Side-chain swaps in a nanobody designed against an Arcobacter thioredoxin domain-containing protein

The starting design was a 120-residue nanobody modelled against a helix and a neighbouring strand of its target, a thioredoxin domain-containing protein from Arcobacter. The target sequence may represent just one domain. All structures and effects on binding here were computational calls from a predicted interface, not measurements.

Target sequence: MKAISNLEQIKEIIASREALIIYFSSKSCSVCKVLKPKIEKEVSSYFDKISFFEIKIEESLEISSYFTVFQAPTILFYLDGKEFLKEGKNISISAFINAIKRPYEMFYGE

Starting nanobody: QVQLQESGGGLVQAGGSLRLSCAASGSISNVFMMGWYRQAPGKQRELVAAIFRLGIIMYANSVKGRFTISRDNAANTVYLQMNSLKPEDTAVYYCNVDNVGRSSPEWEYWGQGTQVTVSS

Structure prediction before any mutation:
Amino acid sequence: MKAISNLEQIKEIIASREALIIYFSSKSCSVCKVLKPKIEKEVSSYFDKISFFEIKIEESLEISSYFTVFQAPTILFYLDGKEFLKEGKNISISAFINAIKRPYEMFYGE
Amino acid sequence: QVQLQESGGGLVQAGGSLRLSCAASGSISNVFMMGWYRQAPGKQRELVAAIFRLGIIMYANSVKGRFTISRDNAANTVYLQMNSLKPEDTAVYYCNVDNVGRSSPEWEYWGQGTQVTVSS
Repeated sequence: MKAISNLEQIKEIIASREALIIYFSSKSCSVCKVLKPKIEKEVSSYFDKISFFEIKIEESLEISSYFTVFQAPTILFYLDGKEFLKEGKNISISAFINAIKRPYEMFYGE
Repeated sequence: QVQLQESGGGLVQAGGSLRLSCAASGSISNVFMMGWYRQAPGKQRELVAAIFRLGIIMYANSVKGRFTISRDNAANTVYLQMNSLKPEDTAVYYCNVDNVGRSSPEWEYWGQGTQVTVSS
């Protein structure tokens, strides 16, 4: 998972239409520290075409405002240039994987 | 629990049209996905059309431009309009509702299936 602080880079990735997960965290979020490696491991075990980026809200207020994300953790899933999911800390990892699997398989034909 | 009942299948000549309906016994307005799968004899079940939360619609490449998925939340019903039907569209069509966004383990609901047969 890469840290990113440049909105134009994220916009270019969205414009590519490829699968993208954006993970919003903060320095004071203890749940974010536990959830990040778990989601990263599960995503990489099921999907090979998803780019995975982390945004620290306090370090990138421009990006957080653009996506209207003001709480950590928040997880976005983009595919085909569209926002499919925007979920907070209460979503289970298995539910998240199951939710993105269907649009992913439909888009990539797998 | 949500129960799903398909209707509208049948026999149609190639080039014809059918409209499938899927009535739900409960509200489907907040589900993550509502979609139509099909399964031809000897093949795996495939997702052909879906409406995702936030209104995003996707189609399998084999049906793009010919099939249209829609929903009527007041009637708790999902539709599949199938135009320009081909013999290769012959399959049992299943309605599926996925409510993963409620973070509970039992989220998928399936209809019983409705046969669509396209004769040449």

Residues are numbered sequentially along each chain, not by an antibody scheme. In the nanobody's CDR1, Phe32 lay against target Leu85 and Ala99, and Met33 against target Arg102. From CDR2, Phe52, Ile56 and Met58 together covered target Lys82, Phe84, Pro103, Met106 and Phe107, while Arg53 formed a salt bridge with target Glu87. Framework Leu47 also met target Met106. In CDR3, Asn96, Asp98 and Glu108 made polar contacts with target Arg102, and Val100 rested on target Ala95, Asn98 and Ala99. Every swap below was made in the nanobody, on the running best.

Trial 1 was p.Phe32Tyr, at the CDR1 ring lying against target Leu85 and Ala99. The variant outperformed the starting design in silico and became the running best. Tyrosine kept that packing and added a hydrogen bond to the backbone of target Ala99. Its hydroxyl probably helped by anchoring a ring that already fitted.

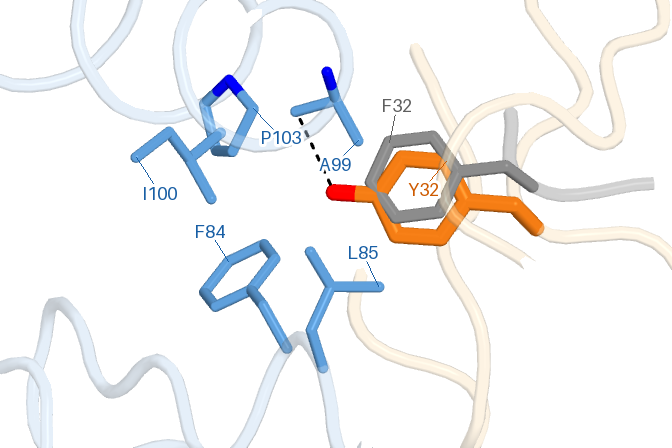
The p.Phe32Tyr swap near target Phe84, Leu85 and Ala99, with the old side chain in gray, the new one in orange and target residues in blue. Throughout, dashed lines are the polar contacts of just the one model drawn; the text goes by what most predictions agree on, which may be fewer bonds.

Trial 2, p.Glu106Asp, shortened a CDR3 side chain that only grazed target Ser92 and Ala95. Predicted binding was about the same, and the swap was not kept. Aspartate made no lasting target contact, but there had apparently been little to lose.

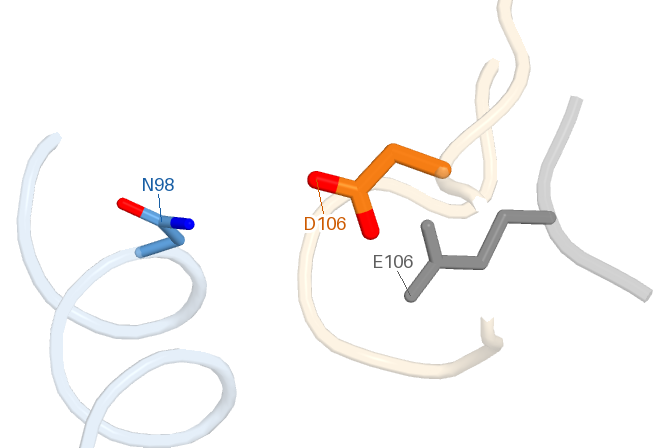
The p.Glu106Asp swap near target Asn98, with the old binder laid onto the new pose.

Trial 3 introduced p.Arg102Ser in CDR3, where the nanobody's own Arg102 brushed target Glu87. This gave a better predicted binder, and the swap was carried forward. Serine had no steady hold on the target, so the contacts did not explain the gain. The loop may have been better off without a long, flexible, charged side chain that contributed so little.

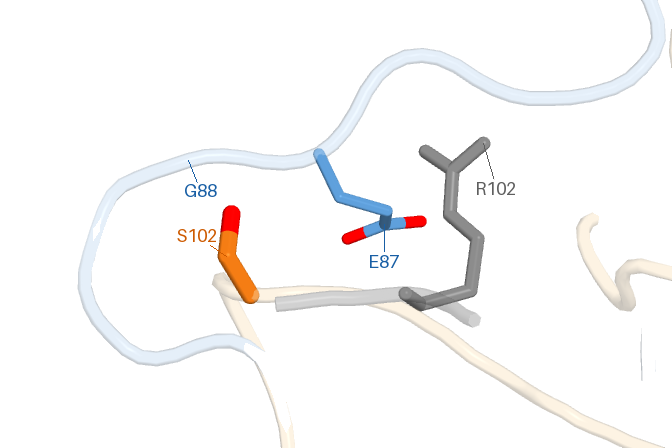
The p.Arg102Ser swap near target Glu87 and Gly88, with the old binder laid onto the new pose.

In trial 4, p.Asp98Glu lengthened the CDR3 residue that lay against target Arg102 and formed a salt bridge with it. The variant underperformed the running best in silico and was dropped. Glutamate retained both interactions, leaving no obvious cause. Perhaps the longer side chain placed its charge less comfortably.

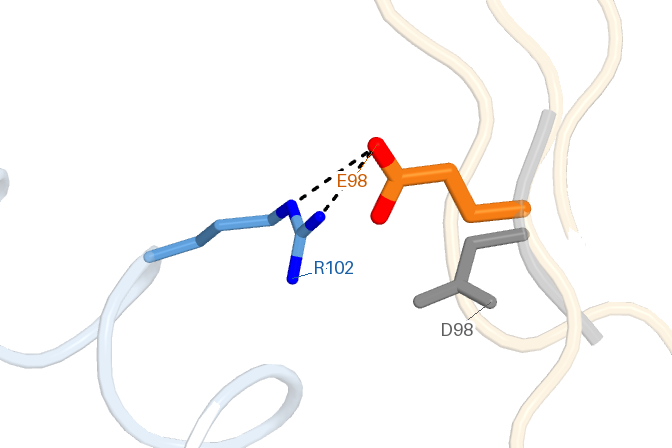
The p.Asp98Glu swap beside target Arg102.

Trial 5 tested p.Met33Tyr, at the CDR1 methionine resting on target Arg102. The result was a poorer predicted binder, so methionine stayed. Tyrosine still met that arginine, and new packing appeared between nanobody Tyr37 and target Arg102, nanobody Leu54 and target Glu83, and nanobody Trp107 and target Asn98. The rigid ring may have shifted the interface into an arrangement that touched more but fitted less well.

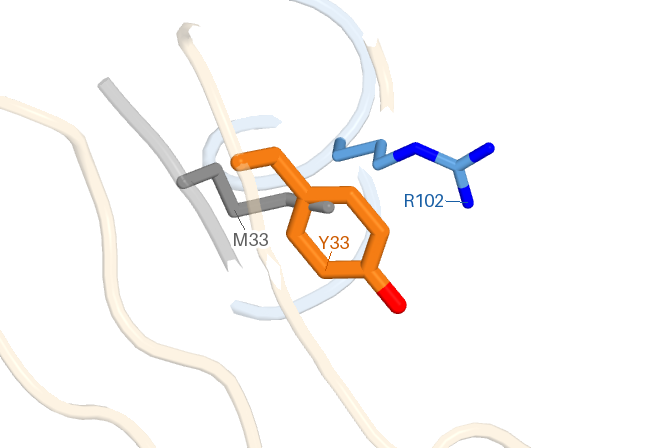
The p.Met33Tyr swap beside target Arg102.

Trial 6, p.Asp98Leu, put a hydrophobic residue in place of the CDR3 aspartate that was salt-bridged to target Arg102. It outperformed the running best in silico and was adopted. The salt bridge was gone, but leucine packed against the arginine, and nanobody Glu106 settled against target Ala95. Arginine has a hydrocarbon stem and a flat end that can both lie against nonpolar groups. With nanobody Glu108 available to balance the charge, a nonpolar neighbour plausibly served better than another acid, which is costly to strip of water.

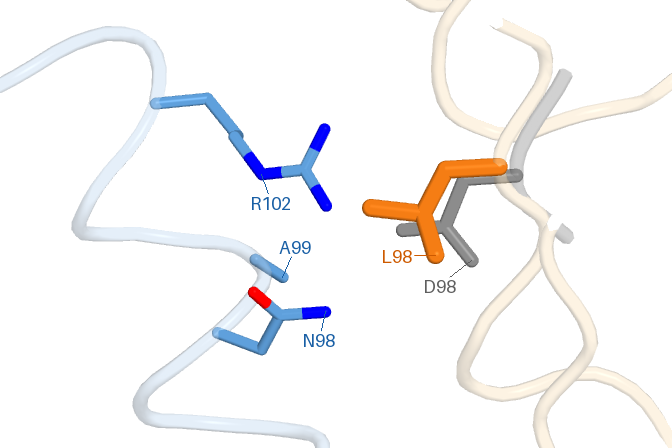
The p.Asp98Leu swap near target Asn98, Ala99 and Arg102.

Trial 7 made the swap p.Tyr32Ile, removing the CDR1 ring that contacted target Leu85 and hydrogen-bonded to the backbone of target Ala99. Predicted binding was far poorer, and tyrosine was retained. The variant could not be placed on the target with confidence. Isoleucine is hydrophobic, but it probably could not substitute for the ring's reach, flat face and hydroxyl.

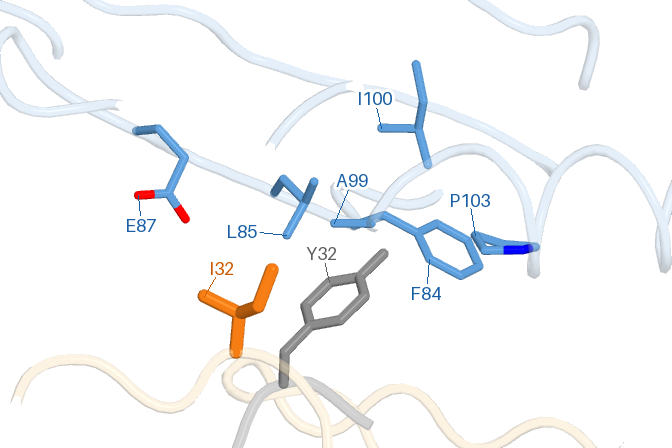
The p.Tyr32Ile swap near target Phe84, Leu85, Ala99 and Pro103.

Trial 8 combined two swaps, p.Tyr32Phe/p.Glu106Ser. Nanobody Tyr32 had packed against target Leu85 and Ala99 and bonded to the latter's backbone, while nanobody Glu106 had leaned on target Ala95. The pair underperformed badly in silico and was discarded. No reliable pose emerged. Losing the hydroxyl was a plausible cause, given trial 1, but the starting design had docked with phenylalanine there, and this trial could not separate the two swaps.

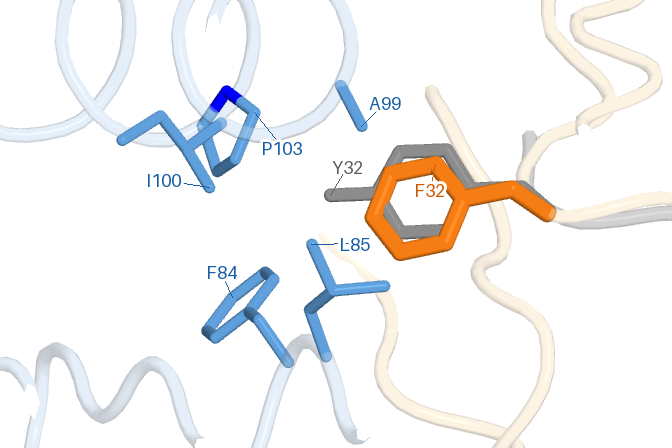
The p.Tyr32Phe swap near target Leu85, Ala99 and Pro103.

Trial 9 was p.Asn96Tyr, at a CDR3 asparagine hydrogen-bonded to target Arg102. This was a much poorer predicted binder and went no further. Tyrosine also bonded to the arginine and packed against it, but nanobody Leu98 lost its packing on that same residue, and nanobody Glu106 came away from target Ala95. The large ring seemed to make its own contact at the expense of the rest of the loop.

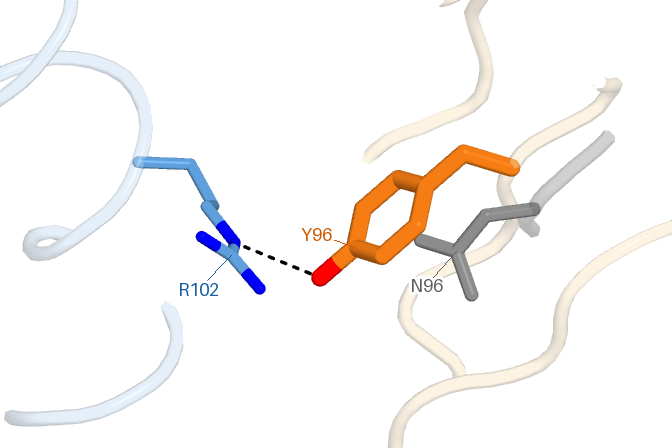
The p.Asn96Tyr swap beside target Arg102.

In trial 10, p.Tyr59Arg replaced a CDR2 residue in only marginal contact with target Met106. The variant fell far below the running best in silico and was rejected. Its position on the target was uncertain, and so faint an original contact could hardly account for that. The tyrosine may have supported the nanobody's own structure next to Met58.

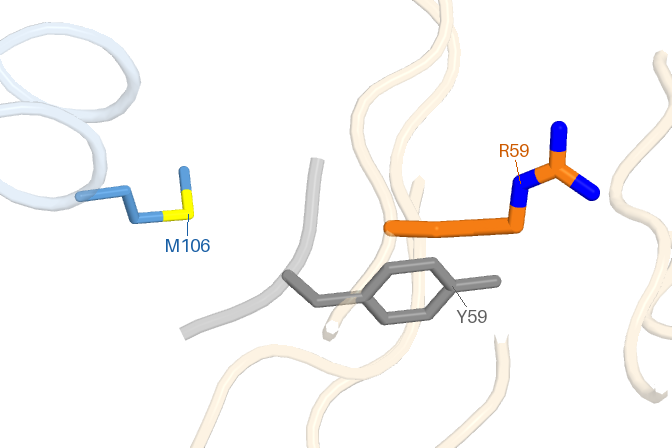
The p.Tyr59Arg swap near target Met106.

Trial 11 tried p.Ala50His, at a small CDR2 residue that just reached target Met106. A far poorer predicted binder resulted, and alanine stayed. The modelling found no dependable binding pose. A bulky, polar ring probably lacked room near target Arg102 and Met106, a reminder that light contact need not mean spare space.

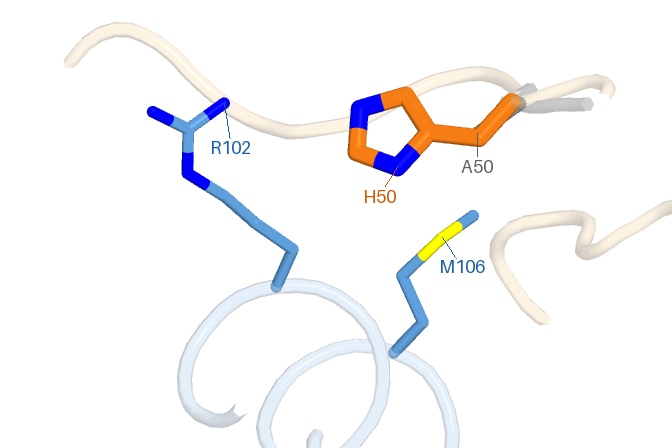
The p.Ala50His swap near target Arg102 and Met106, with the variant laid onto the earlier design's pose.

Trial 12 paired p.Met34Leu/p.Glu106Ser. Met34, in CDR1, had no consistent target contact, and Glu106, in CDR3, lay against target Ala95. Together the swaps outperformed the running best in silico, and both were carried forward. Leu34 likewise stayed off the target and Ser106 only skimmed Ala95, so the contacts offered no explanation. Better internal packing or removal of an unneeded charge might have helped, but neither swap could be credited alone. Serine's tolerance here did point more toward the Tyr32 change as the trouble in trial 8.

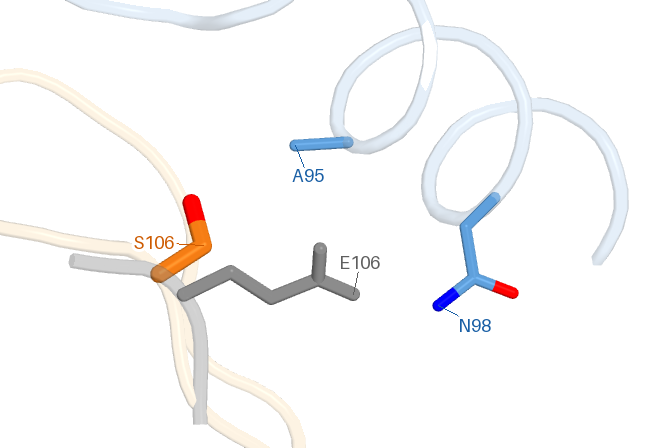
The p.Glu106Ser swap near target Ala95 and Asn98.

Trial 13, p.Asn30Gly, removed a CDR1 side chain that did not steadily engage the target. The variant was on a par with the running best in silico, and asparagine was left in place. Glycine made no regular contact either, consistent with a position outside the interface.

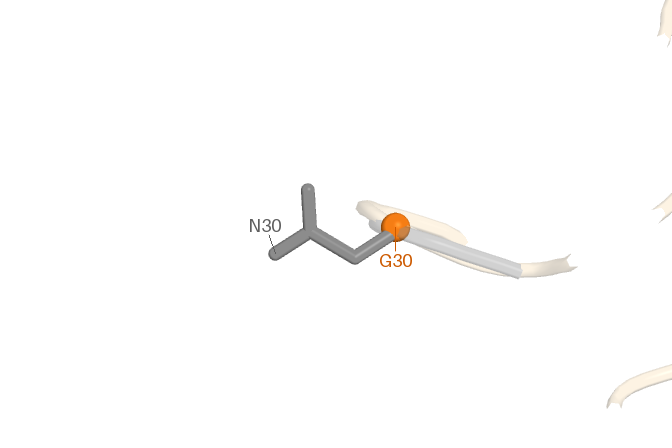
The p.Asn30Gly swap, with no target residue close enough to be drawn.

Trial 14 placed p.Tyr59Trp at the CDR2 tyrosine that grazed target Met106. It was a poorer predicted binder and was set aside. Tryptophan touched the methionine just as lightly, so the contacts did not account for the drop. The loss was milder than with arginine, suggesting that an aromatic ring mattered here and that tyrosine's size fitted better.

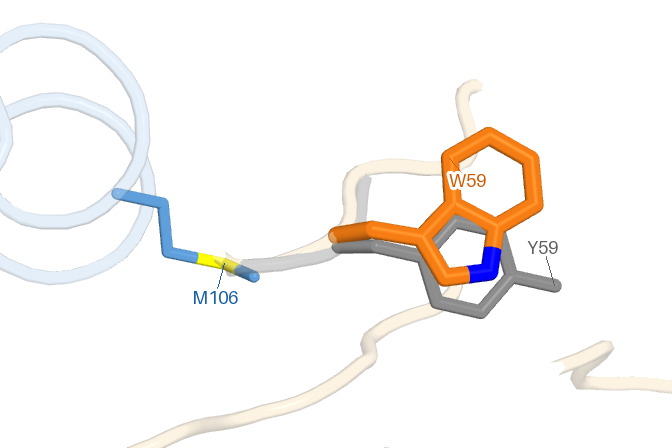
The p.Tyr59Trp swap near target Met106.

In trial 15, p.Leu98Phe enlarged the CDR3 residue packed against target Arg102. Predicted binding was essentially unchanged, so leucine remained. Phenylalanine reached target Asn98 and Ala99 as well as the arginine, and nanobody Val100 gained packing on target Ala95. Since the broader contact brought no advantage, nonpolar character seemed to matter more than size here.

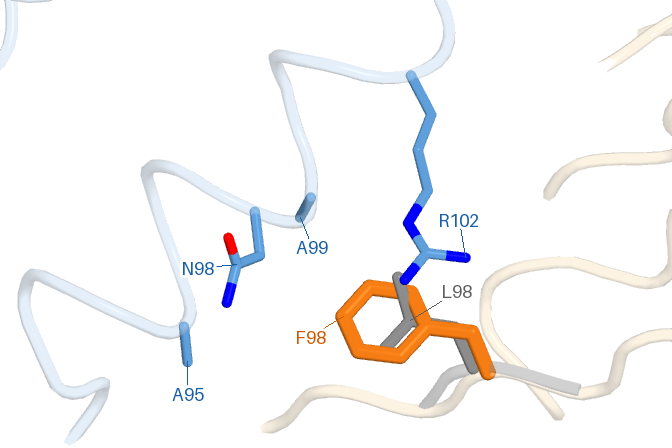
The p.Leu98Phe swap near target Ala95, Asn98, Ala99 and Arg102.

Trial 16 was p.Tyr32Gly, which deleted the CDR1 side chain that packed against target Leu85 and bonded to the backbone of target Ala99. The variant underperformed by a wide margin in silico and was not kept. Glycine made no stable target contact, and framework Leu47 lost a contact it had been making with target Arg102. The ring had probably helped seat the whole nanobody.

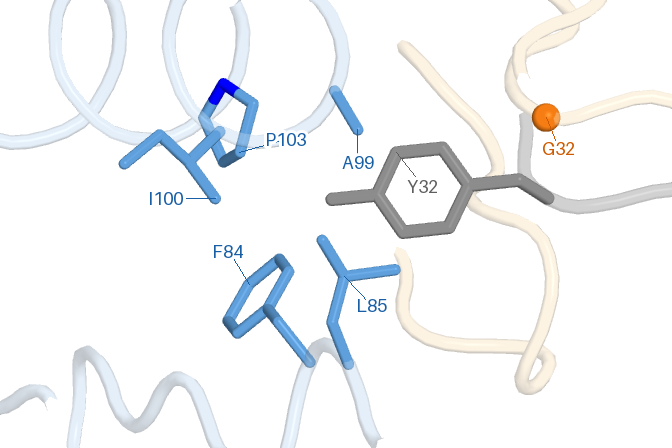
The p.Tyr32Gly swap near target Phe84, Leu85, Ala99 and Pro103.

Trial 17, p.Tyr32Arg, offered a long, charged side chain in place of the same ring against target Leu85 and Ala99. This gave a much poorer predicted binder, and tyrosine stayed. No trustworthy pose was found. Although arginine can donate hydrogen bonds and target Glu87 was nearby, its charge was probably ill suited to this largely hydrophobic spot.

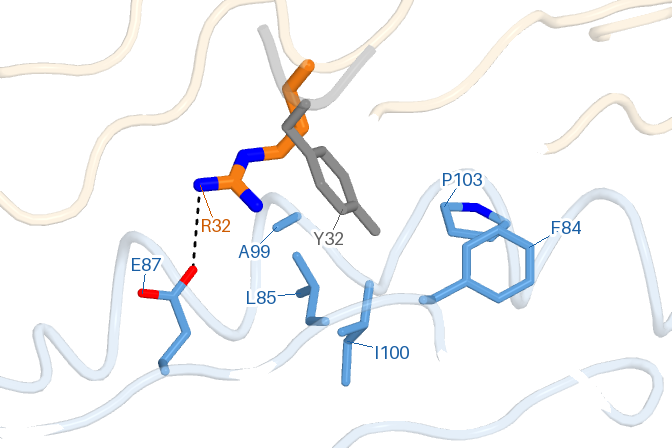
The p.Tyr32Arg swap near target Phe84, Leu85, Glu87 and Ala99.

The overall best was the design from trial 12, carrying p.Phe32Tyr/p.Met34Leu/p.Asp98Leu/p.Arg102Ser/p.Glu106Ser. It was a far better predicted binder than the starting design, with a confidently modelled interface.

Final nanobody: QVQLQESGGGLVQAGGSLRLSCAASGSISNVYMLGWYRQAPGKQRELVAAIFRLGIIMYANSVKGRFTISRDNAANTVYLQMNSLKPEDTAVYYCNVLNVGSSSPSWEYWGQGTQVTVSS

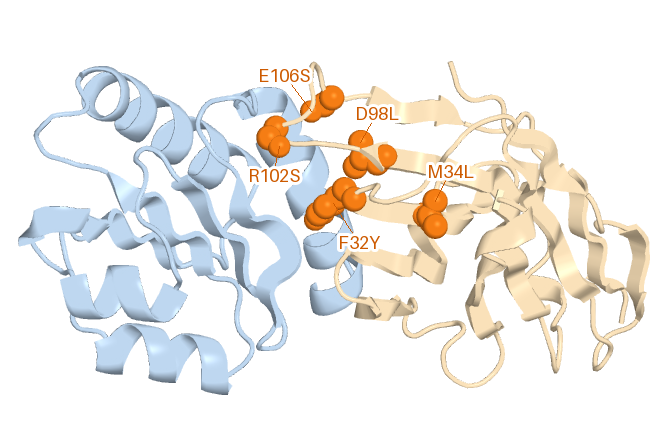
The whole final complex, with the target in pale blue, the binder in pale orange and the side chains that differ from the start as orange spheres.

The predictions favored a tyrosine at nanobody position 32, with its ring against target Leu85 and Ala99 and a hydrogen bond to the Ala99 backbone. Around target Arg102, they favored mixed chemistry. Nanobody Glu108 supplied a salt bridge, Asn96 and Tyr37 supplied hydrogen bonds, and Met33, Leu47, Phe52 and Leu98 supplied nonpolar packing. At position 98, leucine or phenylalanine was preferable to an acid.

The rest of the modelled interface rested on residues that were never swapped or that bonded through their backbone. Hydrophobic nanobody Phe52, Ile56 and Met58 covered the patch around target Phe84, Pro103, Met106 and Phe107, and Val100 met target Ile91 and Ala99. Target Glu87 took a salt bridge from nanobody Arg53 and a backbone hydrogen bond from Ser102.

The predictions argued against replacing nanobody Tyr32 or Tyr59, and against putting bulky rings at positions 33, 50 and 96. They favored serine over arginine at nanobody position 102, and accepted serine at 106 alongside leucine at 34. Overall, they favored side chains that fitted this target without displacing their neighbours, and extra contacts alone were no sign of a better predicted binder.